How does a small protein grip a surface that is partly oily and partly charged? This site on a UDP-N-acetylglucosamine kinase from Victivallales mixes aromatic and aliphatic side chains with acidic and basic ones, so a binder must cover the former without stripping water from charges it cannot pair.

The target: MTPRLRMLAGPNGSGKSTLAAQLSSDYAVNLYRFLNADLLFAEVEQSHRTACPFSIDNAELVQFVARSTYPREYKRPFESGEIYIDGEDYLHFSANGINSYSVAIVADFFKEQYLKHRISFSFETVFSHPAKIDVLRRAQAAGFKTYMYFVATENPVINVNRIKERVALGGHDVPEEKTRSRYLRCMEQVRYALPYLNRAYFFDNSTEQSIYLAEYESEVGFSLHSELLPSWFRRFVLGE

The starting binder, a nanobody: EVQLVESGGGLVQAGGSLRLSCVASGISISKALLAWYRQPPGNERDWVATIYGDITSYADSVKGRFTVSRDNAKNTLYLQMNSLEPEDTATYYCWDVFLDIWGQGTLVTVSS

Here is the predicted structure of the unmutated complex.
């Protein structure tokens, strides 16, 4: 079976999590093992552990962290044994070892395990760092079919306001400065991912209605599905 | 298993009308992202129309002449084709965009 990687991408506050829920519940798209760092953090805060996706030797976790370039302060809970995989295939965190950084490291470890074992998976990303393009490249080199569901808005002010509303309802916060800077980095990178995608789907969420703009298919190019294309799509995706 | 089955094609004189049907099984049509494509003889598939939620969109070549609609009770997508031209001659396909599932197609021939 050909493994699949589905990446839900776009600036903070563009509606990635809403689209992820709709893909699986409304559109019958298999997200496989959906990795969401916020959901993982909430699980770990409650239970202090998470189930491994399959049998993984703790030595692999130790080697992954040891070979990584993470700051040493974030590695310490792994080096001290405060975060470890037990004999019953659970990854444990000590109370002091639980934070956004240690959870992010575990999420990266699971992504690498899925790639290594050619297991289909999906994850959300802001897509503001070039390393995400490298994930796509490595996935294709490992024989994955790669998919991106890209969601954006015309203006980062829209994203900032939506995050404020989400926080008021108890949702995850992202500082305004990060939202604005990540918006631009994300938008500037998206077209450079296309060589490493089998398919990509593009959505505009500038208003309350999500609009399907286009798909991209490798060796075919774009197929347009909207009468009007937003400026961000023309500028950043089409390169006009 | 998800399946799409097109029907309603046939021979029609220029200026005439046809309604194509795409019956879906294994998914709810009210929630699907669906498109009509057509493949003229000897050519590549061309986009015709898309329905996503309540929003429809059309290729310039068919705008004003073709209409997409749903019947949720019958789990069927329709393509109403009016003012047909010989250039509309093609095999018409229904496509589920996210699942990448195509129907078998239905042939429309428009004679001059």
């Amino acid at each position: 079976m050909t493994p699949r990687l589905r990446m839900l991408a776009g600036p903070n506050g563009s509606g990635k999590s809403t689209l992820a829920a709709q893909l699986s519940s409304d559109y019958a798209v298999n997200l496989y093992r959906f990795l969401n760092a916020d959901l993982l953090f909430a699980e770990v805060e409650q239970s202090h552990r998470t189930a491994c996706p399959f049998s993984i030797d703790n030595a692999e976790l130790v080697q992954f962290v040891a070979r990584s370039t993470y700051p040493r302060e974030y590695k310490r809970p792994f080096e001290s044994g405060e975060i470890y995989i037990d004999g019953e295939d659970y990854l444990h965190f000590s109370a002091n070892g639980i934070n956004s950084y240690s959870v992010a490291i575990v999420a990266d470890f699971f992504k690498e395990q899925y790639l290594k074992h050619r297991i289909s998976f999906s994850f959300e990303t802001v897509f503001s760092h070039p390393a995400k393009i490298d994930v796509l490249r490595r996935a294709q080199a490992a024989g994955f079919k790669t998919y991106m569901y890209f969601v954006a808005t015309e203006n980062p002010v829209i994203n900032v306001n939506r995050i404020k509303e989400r926080v008021a309802l108890g949702g995850h916060d992202v500082p305004e400065e990060k939202t604005r800077s990540r918006y631009l980095r994300c938008m500037e990178q998206v077209r450079y991912a296309l060589p490493y995608l089998n398919r990509a789907y593009f959505f505009d969420n500038s208003t309350e209605q999500s609009i399907y703009l286009a798909e991209y298919e490798s060796e075919v190019g774009f197929s347009l599905h909207s009468e009007l294309l937003p400026s961000w799509f023309r500028r950043f995706v089409l390169g006009e | 298993e998800v399946q799409l089955v097109e029907s309603g094609g046939g021979l029609v004189q220029a200026g005439g009308s046809l309604r194509l049907s795409c019956v879906a099984s294994g998914i709810s049509i009210s929630k699907a992202l669906l498109a009509w494509y057509r493949q003229p003889p000897g050519n590549e598939r061309d986009w015709v129309a898309t329905i996503y939620g309540d929003i429809t969109s059309y290729a310039d070549s068919v705008k004003g002449r073709f209409t997409v609609s749903r019947d949720n009770a019958k789990n069927t997508l329709y393509l109403q084709m009016n003012s047909l031209e010989p250039e509309d001659t093609a095999t018409y396909y229904c496509w589920d965009v996210f699942l990448d599932i195509w129907g078998q197609g239905t042939l429309v021939t428009v004679s001059s």

Residues are numbered sequentially along each chain, not by an antibody scheme. All structures and binding outcomes here come from computation, and none from experiment. The starting design, which has no reliable modelled pose, is the first running best.

## D100N

What does D100N do in the binder's third recognition loop, CDR3? Computed binding goes down. The amide keeps roughly aspartate's shape without its charge, but neither version settles on the target, so no contact explains the drop.

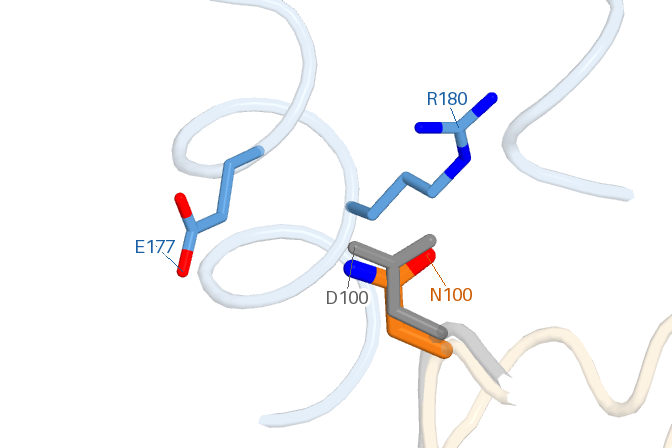
D100N near target E177 and R180, with the old binder laid onto the new pose; close-ups show old side chains in gray, new ones in orange and target residues in blue. Dashes in these pictures mark polar contacts in a single prediction; the description keeps to bonds found in a majority of the models.

## Y52D/V97I

How does Y52D/V97I fare? The pair is computed to be unfavorable. It trades a CDR2 ring for a small acid and enlarges a CDR3 side chain. The pose remains uncertain, and neither edit can be blamed alone.

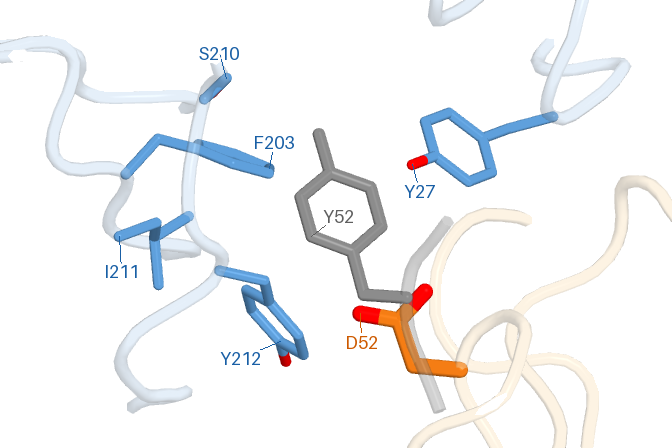
Y52D beside target Y27, F203 and Y212.

## A35F

What comes of A35F, at the end of CDR1? This mutant is expected to be a weaker binder. A large ring may crowd a spot that held only a methyl group, though there is no dependable pose to check this against.

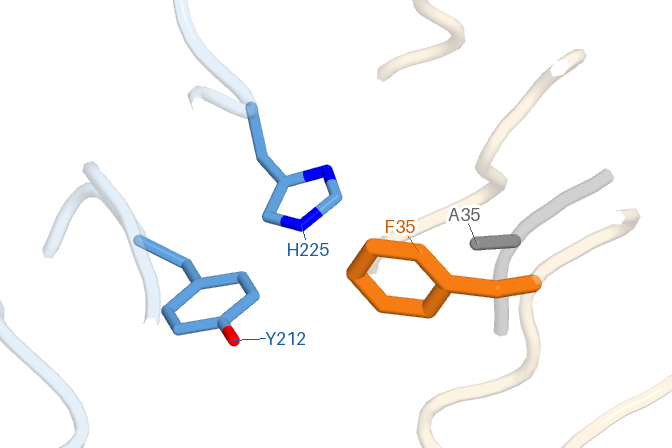
A35F with target Y212 and H225.

## F98W

What happens with F98W in CDR3? Computed binding falls. Tryptophan offers more aromatic surface but needs more room. With the binder still lacking a clear placement, excess bulk is only a possible cause.

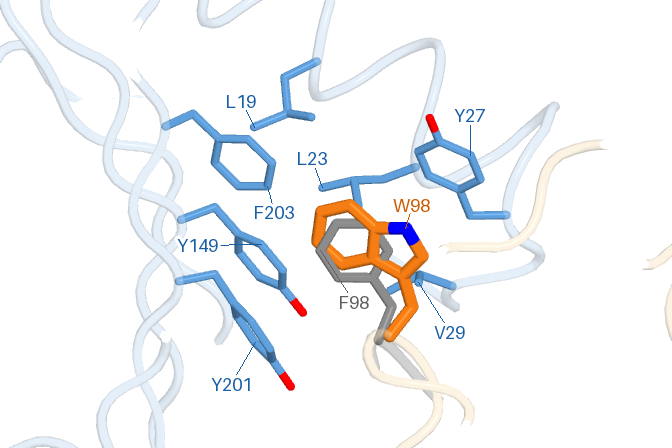
F98W among target L23, Y27, Y149 and F203.

## V97I/F98N

And V97I/F98N? The combination is computed to be unfavorable. It adds carbon at one CDR3 position and replaces the neighboring ring with a polar amide. No trustworthy interface emerges to tell their effects apart.

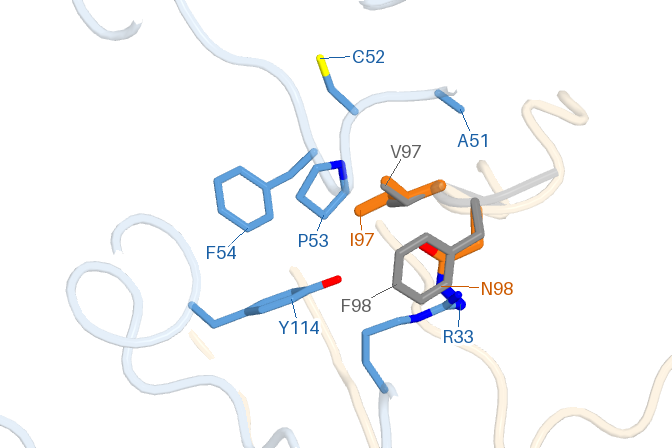
V97I/F98N near target R33, F54 and Y114, with the old binder laid onto the new pose.

## Y52F

What is the effect of Y52F in CDR2? Computed binding goes up, and this mutant becomes the running best. The binder now takes a well-defined pose, with F52 against target Y27, F203, S210 and Y212. Only a hydroxyl has been removed, which suggests that this largely aromatic patch suits a plain ring better than one with a polar tip.

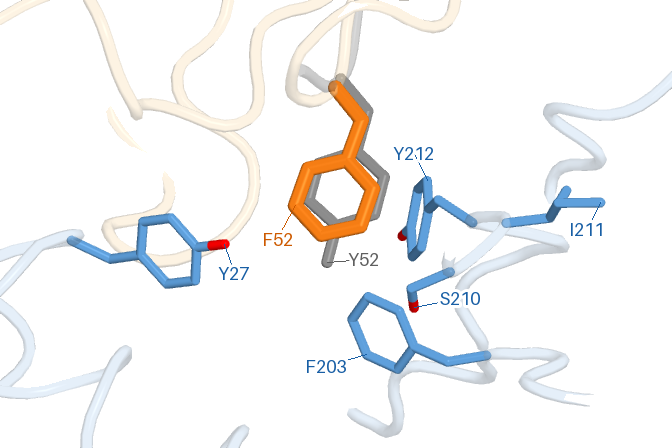
Y52F with target Y27, F203, S210 and Y212.

## K31W/I55S

Where does K31W/I55S lead? It is expected to be a much weaker binder than the running best. In CDR1, K31 formed a salt bridge with target D26, while I55 in CDR2 rested against target Q209. Tryptophan cannot pair with that charge, and serine offers little nonpolar surface. Either edit, or both, could explain why the pose becomes unreliable.

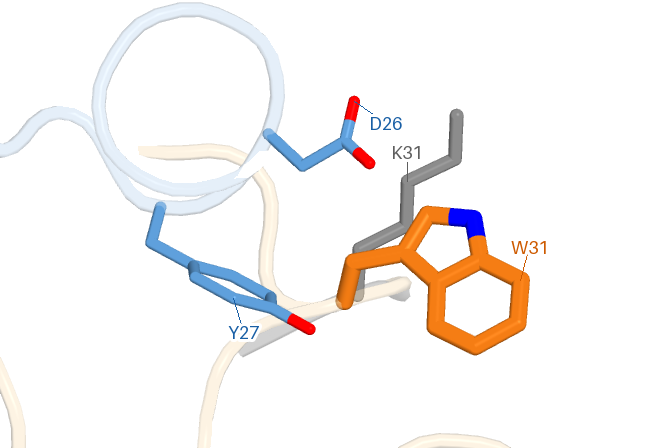
K31W beside target D26 and Y27, with the mutant laid onto the earlier pose.

## F98L

How does the interface respond to F98L? Computed binding rises sharply, and the edit is carried forward. F98 touched target L23, Y27, V29, Y149 and F203; L98 keeps Y27 and Y149 and picks up Y201. The smaller, branched side chain probably fits more comfortably among these tyrosines. The gain comes even though the binder's framework loses hydrogen bonds from Y37 to target E215 and from W47 to target H225.

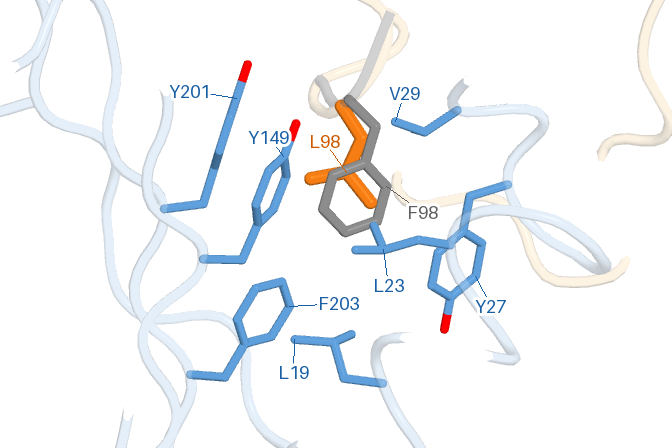
F98L among target Y27, Y149, Y201 and F203.

## L98K

What about L98K, at the same position? It is computed to be strongly unfavorable. Leucine nestled against target Y27, Y149 and Y201, whereas the lysine mutant has no convincing pose. Burying a charge without an acidic partner is a likely cost. Taken together, the variants here suggest a preference for a moderately sized, nonpolar side chain.

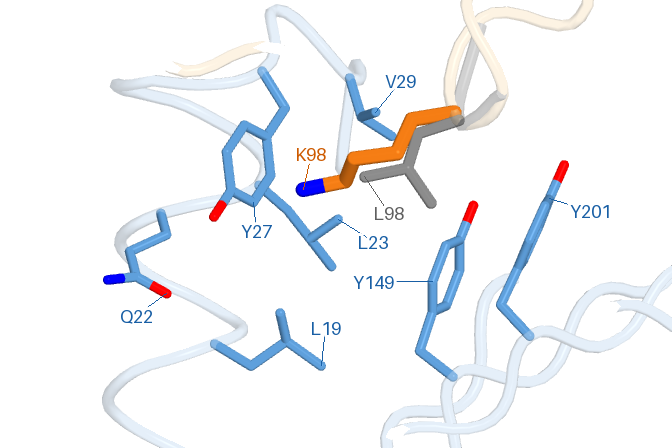
L98K near target Y27, Y149 and Y201, with the mutant laid onto the earlier pose.

## D54K

What does the charge reversal D54K do in CDR2? Computed binding is essentially unchanged, so the running best stays. Aspartate and lysine each just graze target Q209, suggesting that charge matters little at this edge. Binder D100 gains close contact with target R199, to no evident benefit.

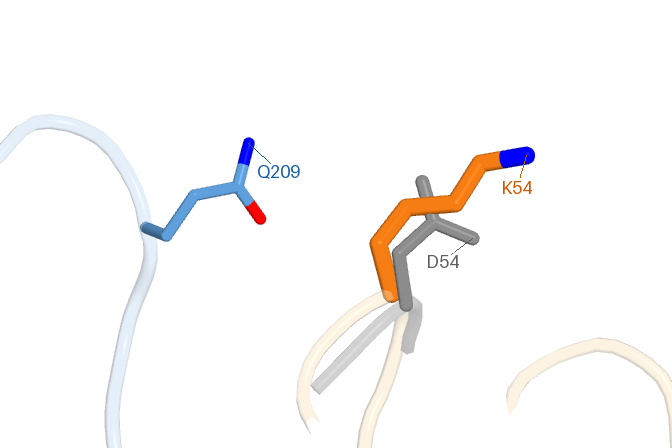
D54K next to target Q209.

## I55L/L99R

How does I55L/L99R compare? Computed binding goes down steeply. Binder L55 meets target Q209 as isoleucine did. In CDR3, L99 lay against target A28 and V29, but R99 leaves them to contact Y27 and hydrogen-bond to its backbone. Binder Y37 and W47 also regain their hydrogen bonds, and W47 reaches target L224. These additions apparently cannot make up for lost nonpolar contact, although the two edits are not separated.

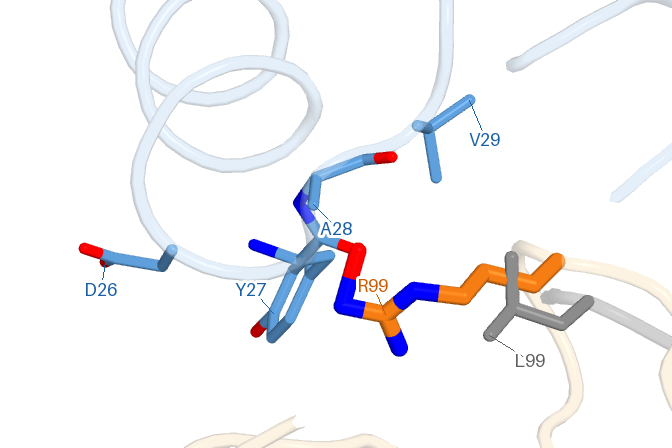
L99R with target Y27, A28 and V29.

## V97R/D100M

What follows from V97R/D100M in CDR3? A far weaker binder is expected, and the pose becomes doubtful. V97 sat against target Y201 and Y212, and D100 made a salt bridge with target R199. The mutant puts a long cation at the nonpolar position and removes the acid from the ion pair; either could be costly.

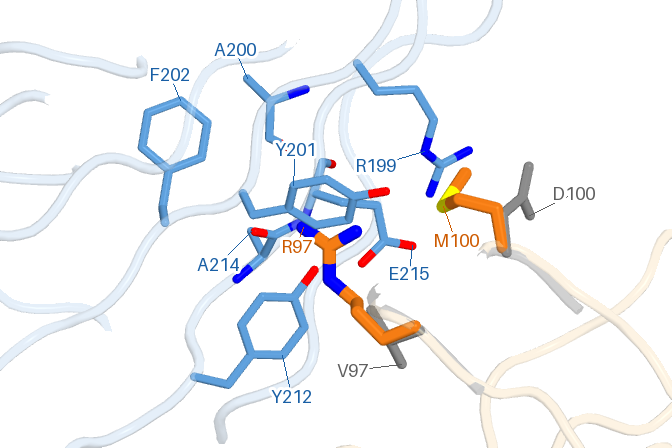
V97R/D100M near target R199, Y201 and Y212, with the mutant laid onto the earlier pose.

## L33N

What does L33N bring to CDR1? The edit is computed to be highly unfavorable. L33 covered target F203 and Y212, and with asparagine the binder has no secure placement. The two side chains are similar in size, so polarity is the probable cause: an amide gives up water here and gets little back.

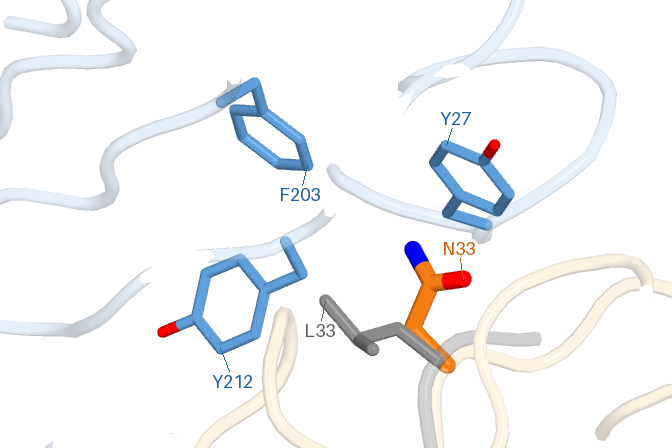
L33N near target F203 and Y212, with the mutant laid onto the earlier pose.

## D54G/D100E

How does D54G/D100E turn out? Computed binding goes up, making this mutant the running best. Binder G54 only brushes target Q209, as aspartate did. E100 keeps the salt bridge to target R199, lies more closely along it and adds a hydrogen bond to target Y201, while binder W95 loses contact with target E215. Glutamate's extra reach is a plausible explanation, but glycine's backbone flexibility may contribute too.

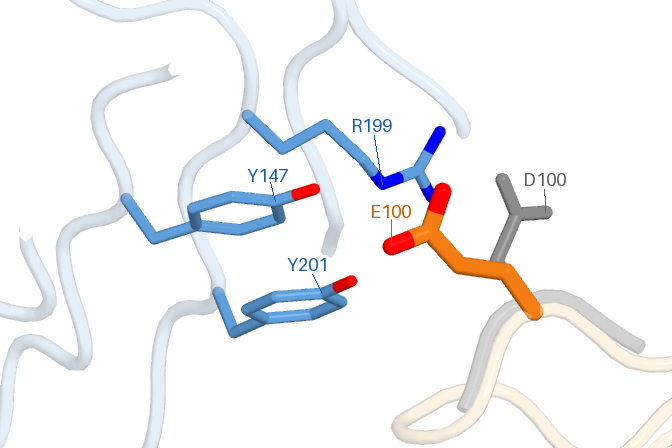
D100E with target Y147, R199 and Y201.

## L99M

What changes with L99M in CDR3? This mutant is expected to be a weaker binder. Leucine touched both target A28 and V29, while methionine keeps only A28. Both are nonpolar, so leucine's branched shape seems to matter.

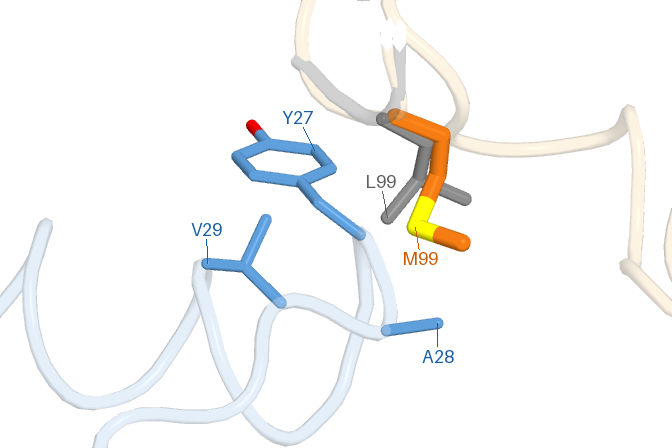
L99M beside target Y27, A28 and V29.

## What the target wants

The best design overall carries Y52F/D54G/F98L/D100E. It has a confidently modelled interface and is expected to be a much stronger binder than the start.

Its sequence: EVQLVESGGGLVQAGGSLRLSCVASGISISKALLAWYRQPPGNERDWVATIFGGITSYADSVKGRFTVSRDNAKNTLYLQMNSLEPEDTATYYCWDVLLEIWGQGTLVTVSS

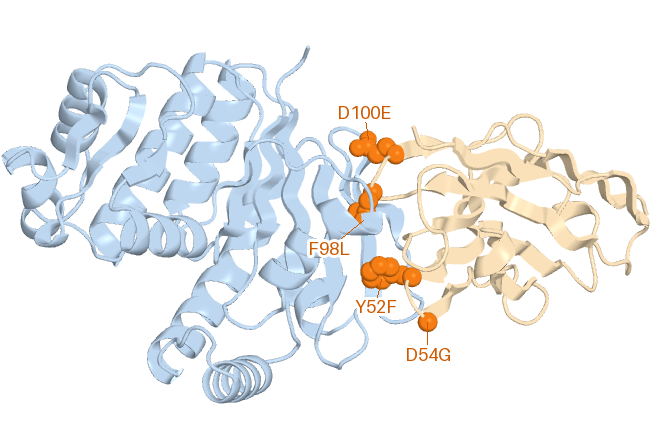
The final complex, with the target pale blue, the binder pale orange and side chains that differ from the start as orange spheres.

The predictions favor a nonpolar center fitted to target Y27, Y149, Y201, F203 and Y212. On the binder, that means a plain aromatic ring at 52, leucines at 33 and 98, and probably a small aliphatic residue at 97. A leucine at 99 extends this surface to target A28 and V29.

Around that center, the model pairs binder K31 with target D26, and binder E100 with target R199 and Y201, though the evidence for both comes mainly from combined edits. Binder I55 rests on target Q209 and I211, and position 54 appears tolerant. Binder Y37, W47, T50 and S57 gather at target H225, and Y58 and K63 engage target E227, but no mutant tests these positions.

The predictions argue against polar or charged groups in the center, larger side chains at 35 and 98, and giving up snug nonpolar contact for extra hydrogen bonds.